# Reshaping a minibinder for a Clostridium NUDIX hydrolase

The target is a NUDIX hydrolase from Clostridium: MEKRIVVVVKGIIKFKNKLLIVKRSDNDDVCPGEWEFPGGKIDFGERPEDALIREIGEEVGLAIKIEGILYTWTTMLNKYKQYIGLNYFCISESDHVTISFEHSDYKWVDEKEIKEYIKDEDILNKLRKIDLDNNKI

The binder starts as: GEEIEDLPEDQEDALLQLMRKGPTEEELRALLEKNAKKRFPGDEAAQAEAVRVHLAANLEVMKKQ

Every structure and binding outcome here is a computer prediction, and none has been measured.

## The binder's N-terminal loop and its second and third helices

What happens when the binder takes E2R, K38H and V61L together? E2 hydrogen-bonds to target Y80 through a backbone contact, K38 grazes target D29, and V61, in helix 3, rests against target M76, N78 and K79.

The mutant is predicted to bind far more weakly, and it has no reliable position on the target. Reversing a charge or enlarging the valine could be responsible, but the effects cannot be separated. The starting design remains the parent sequence, on which the next mutant is built.

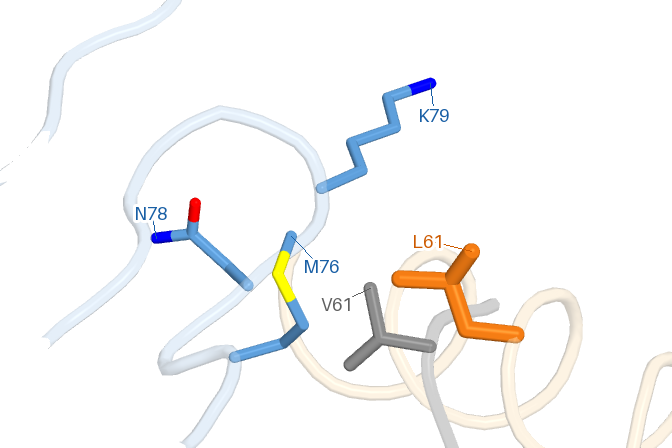
V61L overlaid on the parent's pose near target M76, N78 and K79, with the old side chain gray, the new one orange and target residues blue. Dashes in these pictures mark polar contacts in a single prediction; some don't hold up in repeat predictions, and the text doesn't count them.

Binder A50, in helix 3, has no lasting contact with the target. What does A50F do?

It performs about the same in silico. F50 makes no steady contact either, although binder Q17 now meets target C31. The position probably lies too far from the target for a ring to help, and the replacement is not kept.

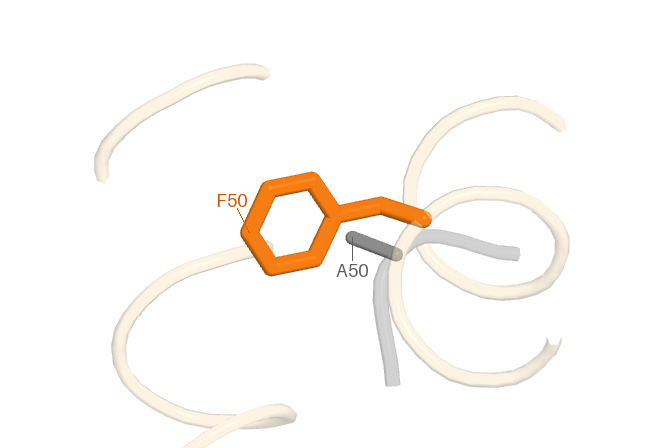
A50F, with no target residue close enough to draw.

How does a mutant with E5H, E12M, L31Y and K34Q fare? E5 has no steady partner, whereas E12 lies against target L77, forms a salt bridge with K81 and hydrogen-bonds to Y83. L31 and K34 touch target V30 and D29, respectively.

It greatly underperforms the parent sequence in silico, and its placement is uncertain. Methionine cannot reproduce the polar bonds of E12, which is one plausible cause among several.

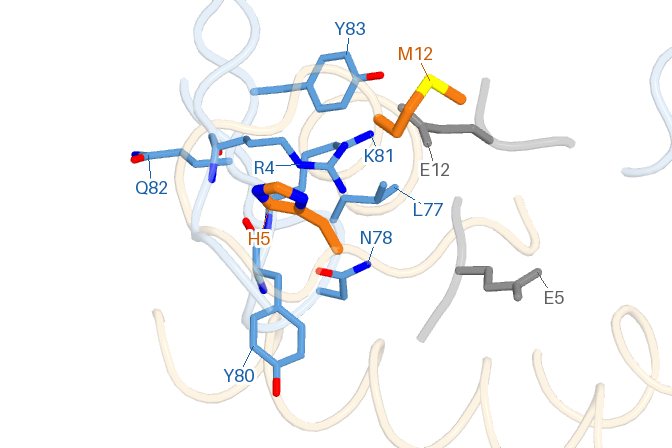
E12M and E5H on the parent's pose, with target residues including L77, K81 and Y83.

What follows from E3A, D6P and L31P? E3 brushes target M1, D6 forms salt bridges with target R4 and K81, and L31 leans on target V30.

Predicted binding is much weaker, with no dependable complex. D6P removes an acid from between basic side chains, while proline at 31 lacks the backbone NH that a helix uses for hydrogen bonding. Either could be costly.

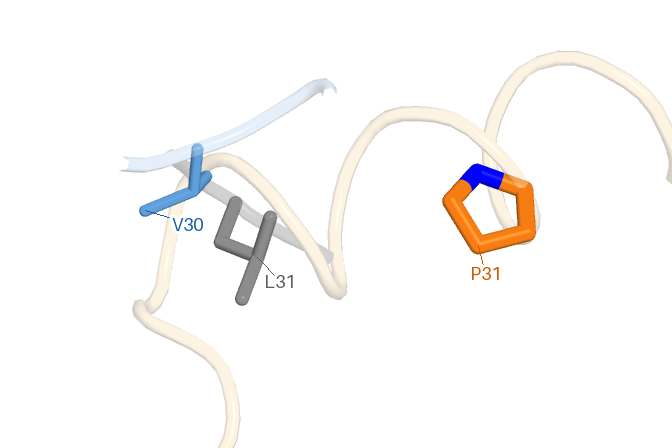
L31P on the parent's pose, beside target V30.

What about L31G alone, at the helix 2 leucine that meets target V30?

This mutant is predicted to bind far more weakly and cannot be placed with confidence. Here the loss belongs to a single replacement. Glycine offers V30 no side chain and tends to loosen helices, so the cause may be a lost hydrophobic contact, a less stable fold, or both.

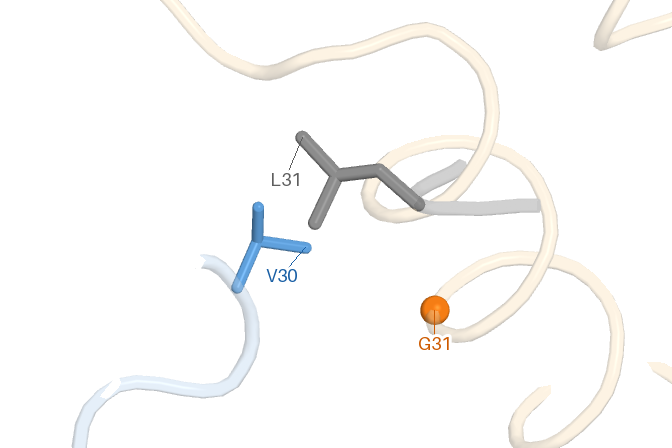
L31G on the parent's pose, beside target V30.

Binder N58, in helix 3, hydrogen-bonds to the backbone of target L77. How does N58V compare?

It outperforms the parent sequence in silico and takes its place. V58 only skims L77, but contacts shift elsewhere: binder E9 gains a salt bridge with target K41, and binder M19 settles against L77. Meanwhile binder R20 leaves target T75, and binder E60 loses its contact and salt bridge with target K79. A compact nonpolar residue may let the helices sit better around L77, enough to outweigh the lost hydrogen bond.

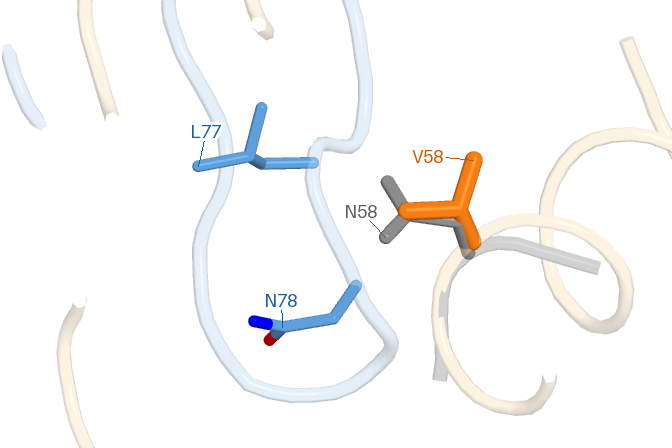
N58V beside target L77 and N78.

## Helix 1 and its neighbours

With V58 in place, what do D6E, E12A, L18M and K34R do? D6 pairs with target R4, and E12 nestles among target L77, K81 and Y83, bonding to the latter two. L18 lightly touches target V30 and C31, and K34 meets target D29.

The mutant underperforms by a wide margin in silico, leaving no trustworthy contacts to inspect. E12A is the least conservative replacement and removes both salt bridge and hydrogen bond, making it the leading suspect.

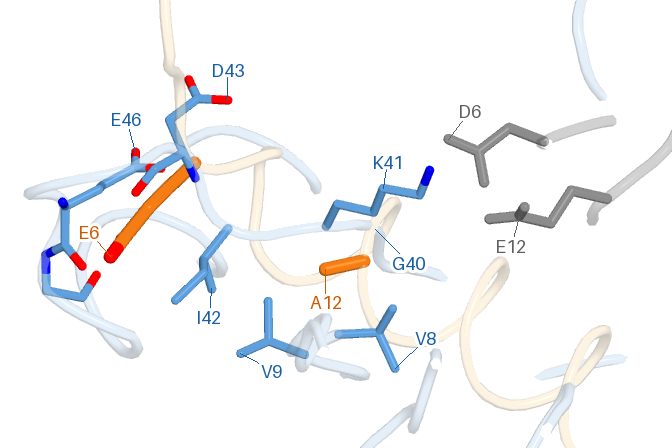
E12A and D6E on the parent's pose, with target residues including K41, D43 and R47.

G1 has no steady partner, Q17 grazes target R24, C31 and E36, and Q65 hydrogen-bonds to the backbone of target M76. What is the effect of G1L, Q17D and Q65S?

The mutant is predicted to bind much more weakly, and no clear arrangement emerges. Aspartate at 17 would bring negative charge near target E34 and E36, while serine at 65 may be too short to reach M76.

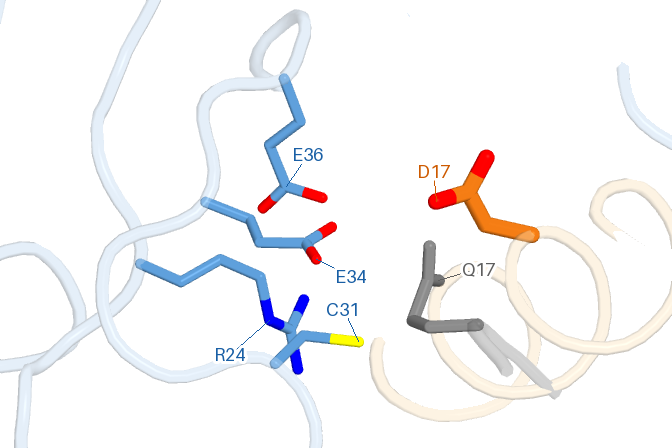
Q17D on the parent's pose, near target R24, C31, E34 and E36.

How do L18F, R20Q, K21R and V58L work together? R20 lies against target W73, and K21 forms a salt bridge with target E34. L18 has glancing contact with target V30 and C31, as V58 does with target L77.

In silico, this combination severely underperforms, and its position is unresolved. The side chains at 18, 21 and 58 all grow, so crowding is possible, but no single replacement can be blamed.

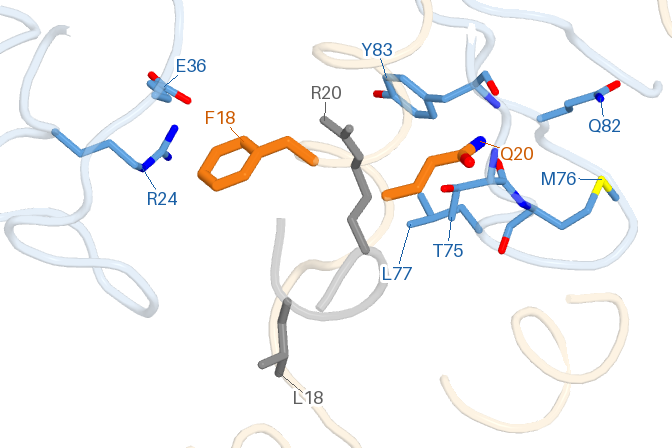
R20Q and L18F on the parent's pose, with target residues including R24, T75 and L77.

What should we expect of I4L, E12R, L15A and A57F? I4 rests on target N78 and Y80, E12 bonds to target K81 and Y83, L15 touches target L77, and A57 just reaches target N78.

Far weaker binding is predicted, without a credible bound structure. Arginine at 12 could repel K81. The shrunken side chain at 15 and the bulky ring at 57 might also spoil the fit around L77 and N78.

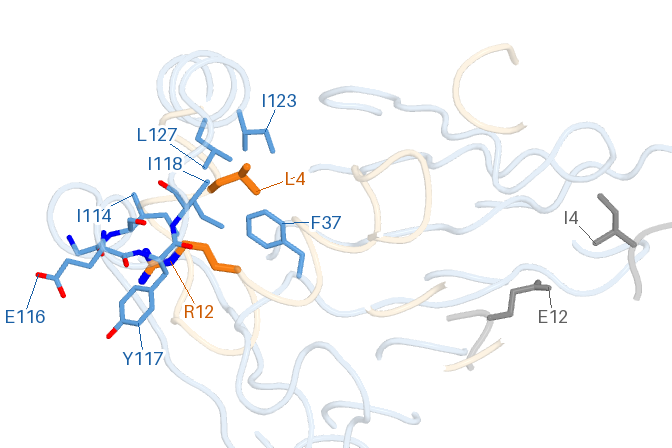
E12R and I4L on the parent's pose, with target residues including F37, Y117 and I118.

Binder L16 sits among target W73, T75, L77 and Y83. Q17 brushes target R24, C31 and E36, and L18 brushes target V30 and C31. What comes of L16W, Q17E and L18M?

The mutant falls far below the parent sequence in silico and finds no convincing position. Tryptophan may be too large for the space that leucine fills, and glutamate would add an acid near target E36.

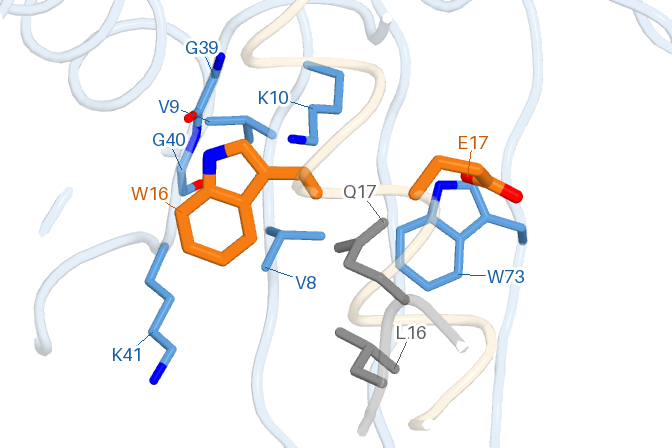
L16W and Q17E on the parent's pose, with target residues including K10, K41 and W73.

What if the replacements are G1P, E2F, E12Q and L18A? G1 lacks a regular partner, E2 now only skims target M1, and L18 skims target V30 and C31. E12 retains its contacts with target L77, K81 and Y83.

This mutant is predicted to bind far more weakly, with its placement in doubt. Glutamine keeps the shape of glutamate but cannot form a salt bridge. That suggests the charge at 12 matters, although the accompanying replacements could also explain the loss.

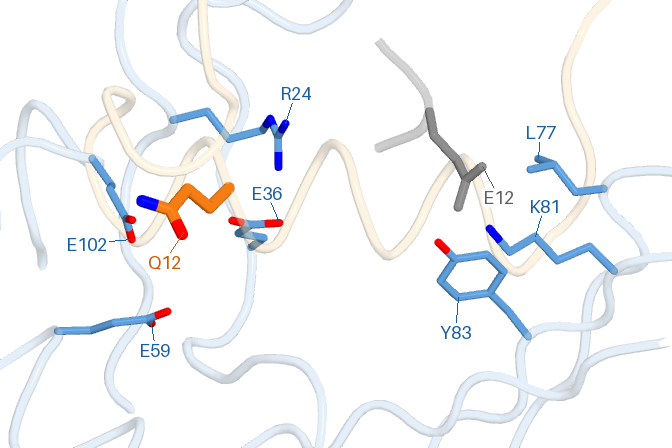
E12Q on the parent's pose, with target residues including L77, K81 and Y83.

How does the binder respond to I4R, E12P and L31F? I4 contacts target N78 and Y80, E12 contacts target L77, K81 and Y83, and L31 contacts target V30.

It underperforms heavily in silico, and the modelled complex is unreliable. Proline removes the acid at 12 and may distort helix 1, while the other replacements alter separate nonpolar contacts.

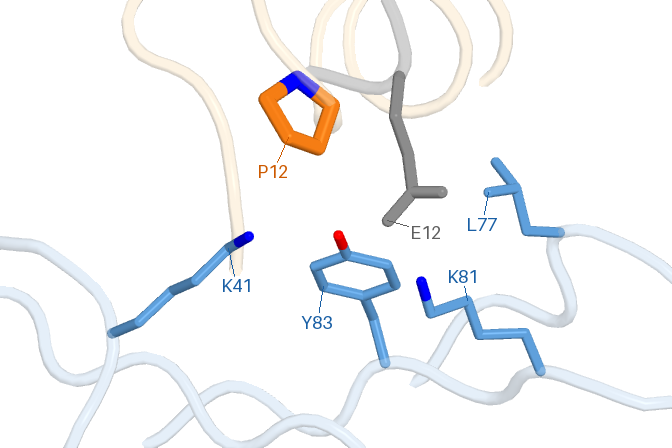
E12P on the parent's pose, near target K41, L77, K81 and Y83.

## The target surface from R24 to E36

Binder L31 and K34 lie against target V30 and D29, while A14 makes no steady contact. What do A14V, L31V and K34R produce?

Binding is predicted to be much weaker, with no well-defined arrangement. Each replacement stays within its chemical class, yet valine favors helices less than alanine or leucine does. At 31 it may also fall short of V30.

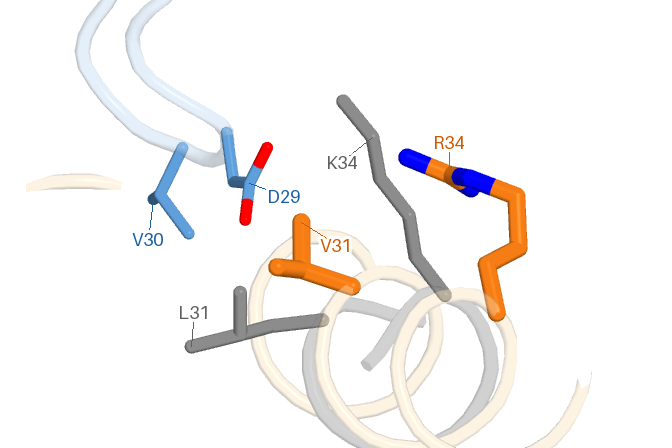
K34R and L31V on the parent's pose, beside target D29 and V30.

What happens with G1S, I4P, Q17R and N35Q? Neither G1 nor N35 holds a target contact, I4 leans on target N78 and Y80, and Q17 lightly meets target R24, C31 and E36.

The mutant is predicted to bind more tightly and becomes the parent sequence. R17 lies along target R24 and C31 and forms a salt bridge with E34, despite the like charge on R24. Binder P4 only grazes target M1 and N78, binder E3 gains contact with target Y80, and S1 and Q35 remain unengaged. Arginine's reach to the acidic patch is an attractive explanation, though this mutant does not isolate it.

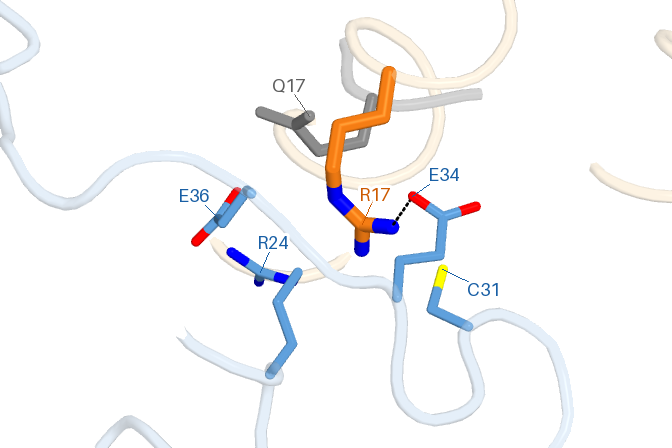
Q17R among target R24, C31, E34 and E36.

## The target surface from W73 to Y83

Binder E3 now touches target M1 and Y80, hydrogen-bonding to the latter. R17 contacts target R24, C31 and E34, and R20 lies across target W73 and T75. How do E3D, R17Q and R20D fare?

They greatly underperform in silico, and the binder cannot be positioned reliably. Glutamine gives up the salt bridge at 17, and the short aspartates may fail to reach the surfaces that their predecessors cover.

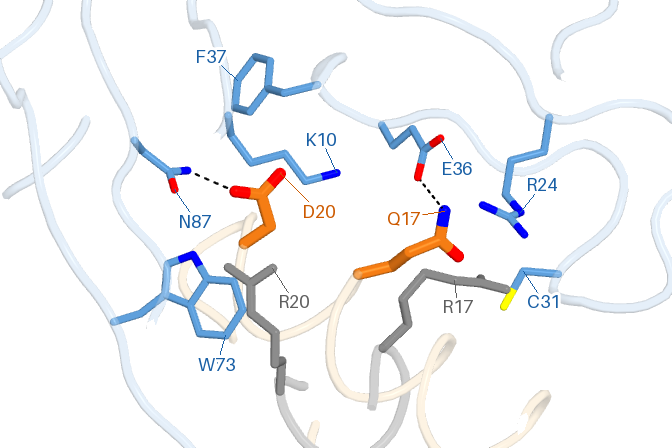
R17Q and R20D, with target residues including R24, C31, E36 and W73.

What does R20S do by itself, at the arginine that spans target W73 and T75?

The mutant is predicted to bind far more weakly, and its contacts cannot be read with confidence. R20 has no salt bridge to the target here, so the loss may reflect length more than charge. Serine offers little surface to lay against this strand.

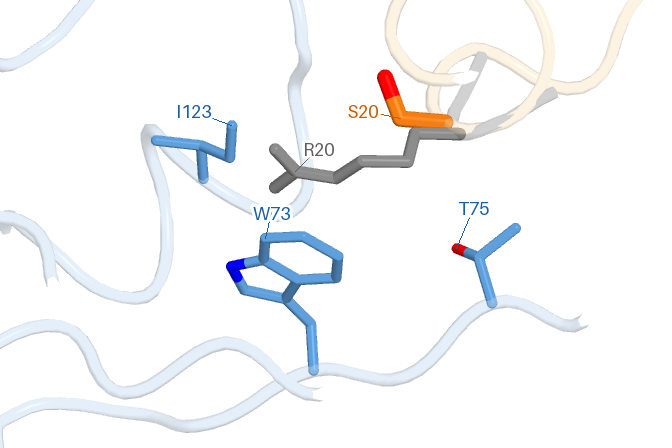
R20S on the parent's pose, with target W73, T75 and I123.

And what of R20Q combined with A57S and K64A? R20 again starts on target W73 and T75, A57 brushes target L77 and N78, and K64 has no steady partner.

This mutant outperforms the parent sequence in silico, and all its replacements are carried forward. Q20 keeps the T75 contact but gives up W73. S57 forms a backbone-to-backbone hydrogen bond with target K79, and its side chain also bonds to that backbone; A64 stays unengaged. Glutamine probably retains enough length at 20 while serine secures the target's loop, though the credit cannot be divided. R20Q also appears in an earlier, underperforming mutant, so its companions or its parent sequence likely matter.

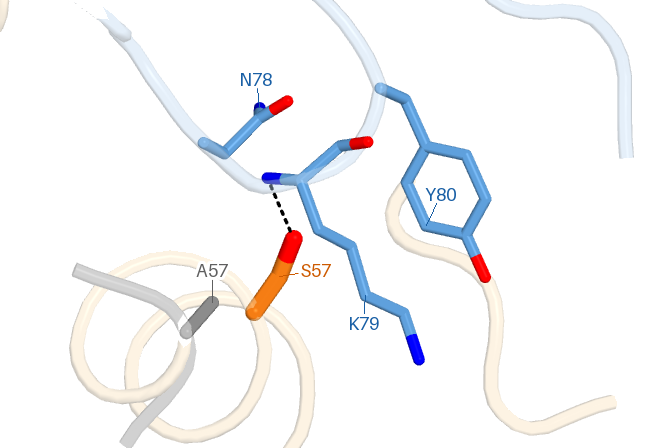
A57S beside target N78, K79 and Y80.

What results from L15V, L18T, K21H and V61N? L15 rests on target L77 and L18 on target V30. K21 touches target V30 and C31 and pairs with E34, while V61 meets target M76, N78 and K79.

Predicted binding is far weaker, with no settled position, so the parent sequence stands. The replacements shorten nonpolar side chains or make them polar, and histidine, mostly uncharged, is unlikely to preserve the salt bridge. Any of these could contribute.

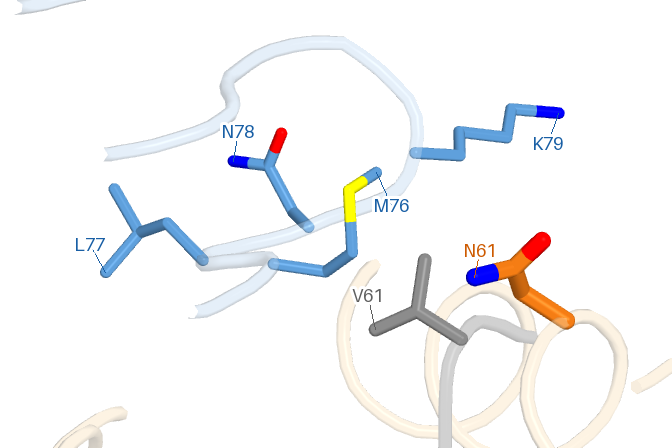
V61N on the parent's pose, near target M76, L77, N78 and K79.

## The whole interface

The best design carries G1S, I4P, Q17R, R20Q, N35Q, A57S, N58V and K64A. It is predicted to bind far more tightly than the starting design, through a confidently modelled interface.

Its sequence is: SEEPEDLPEDQEDALLRLMQKGPTEEELRALLEKQAKKRFPGDEAAQAEAVRVHLASVLEVMKAQ

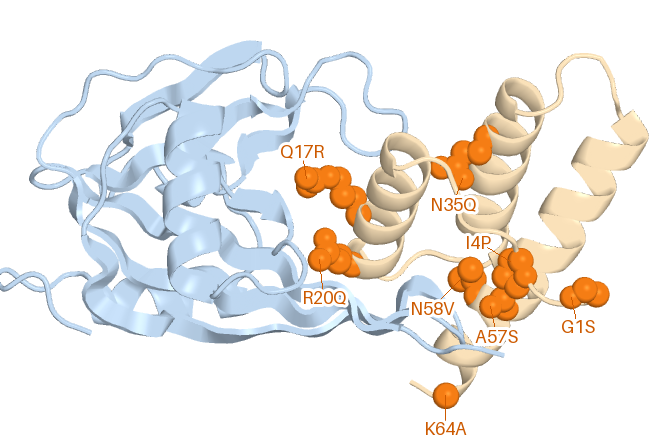
The final complex, with the target pale blue, the binder pale orange and side chains that differ from the start as orange spheres.

The predictions favor a binder whose first helix carries much of the interface. Facing the target's strands, they favor glutamate at 12 for K81 and Y83, leucines at 15 and 16 for L77, T75 and Y83, and a long side chain at 20, glutamine or arginine, for T75. Long basic residues at binder positions 17 and 21 reach target E36 and E34.

Around target V30, the predictions favor leucines at 18 and 31, with lysines at 34 and 38 pairing with target D29. In the binder's loop, E3 and P4 meet target Y80, and an acid at 6 pairs with target R4 and K81. In helix 3, serine at 57, glutamate at 60 and compact valines at 58 and 61 suit the target's M76 to K79 stretch.

Single replacements give the firmest guidance: the predictions favor valine over asparagine at 58 and disfavor glycine at 31 and serine at 20. Combined replacements suggest, less certainly, avoiding any loss of the acid at 12, acids at 17, prolines within helices, and changes in size or polarity at the nonpolar contacts.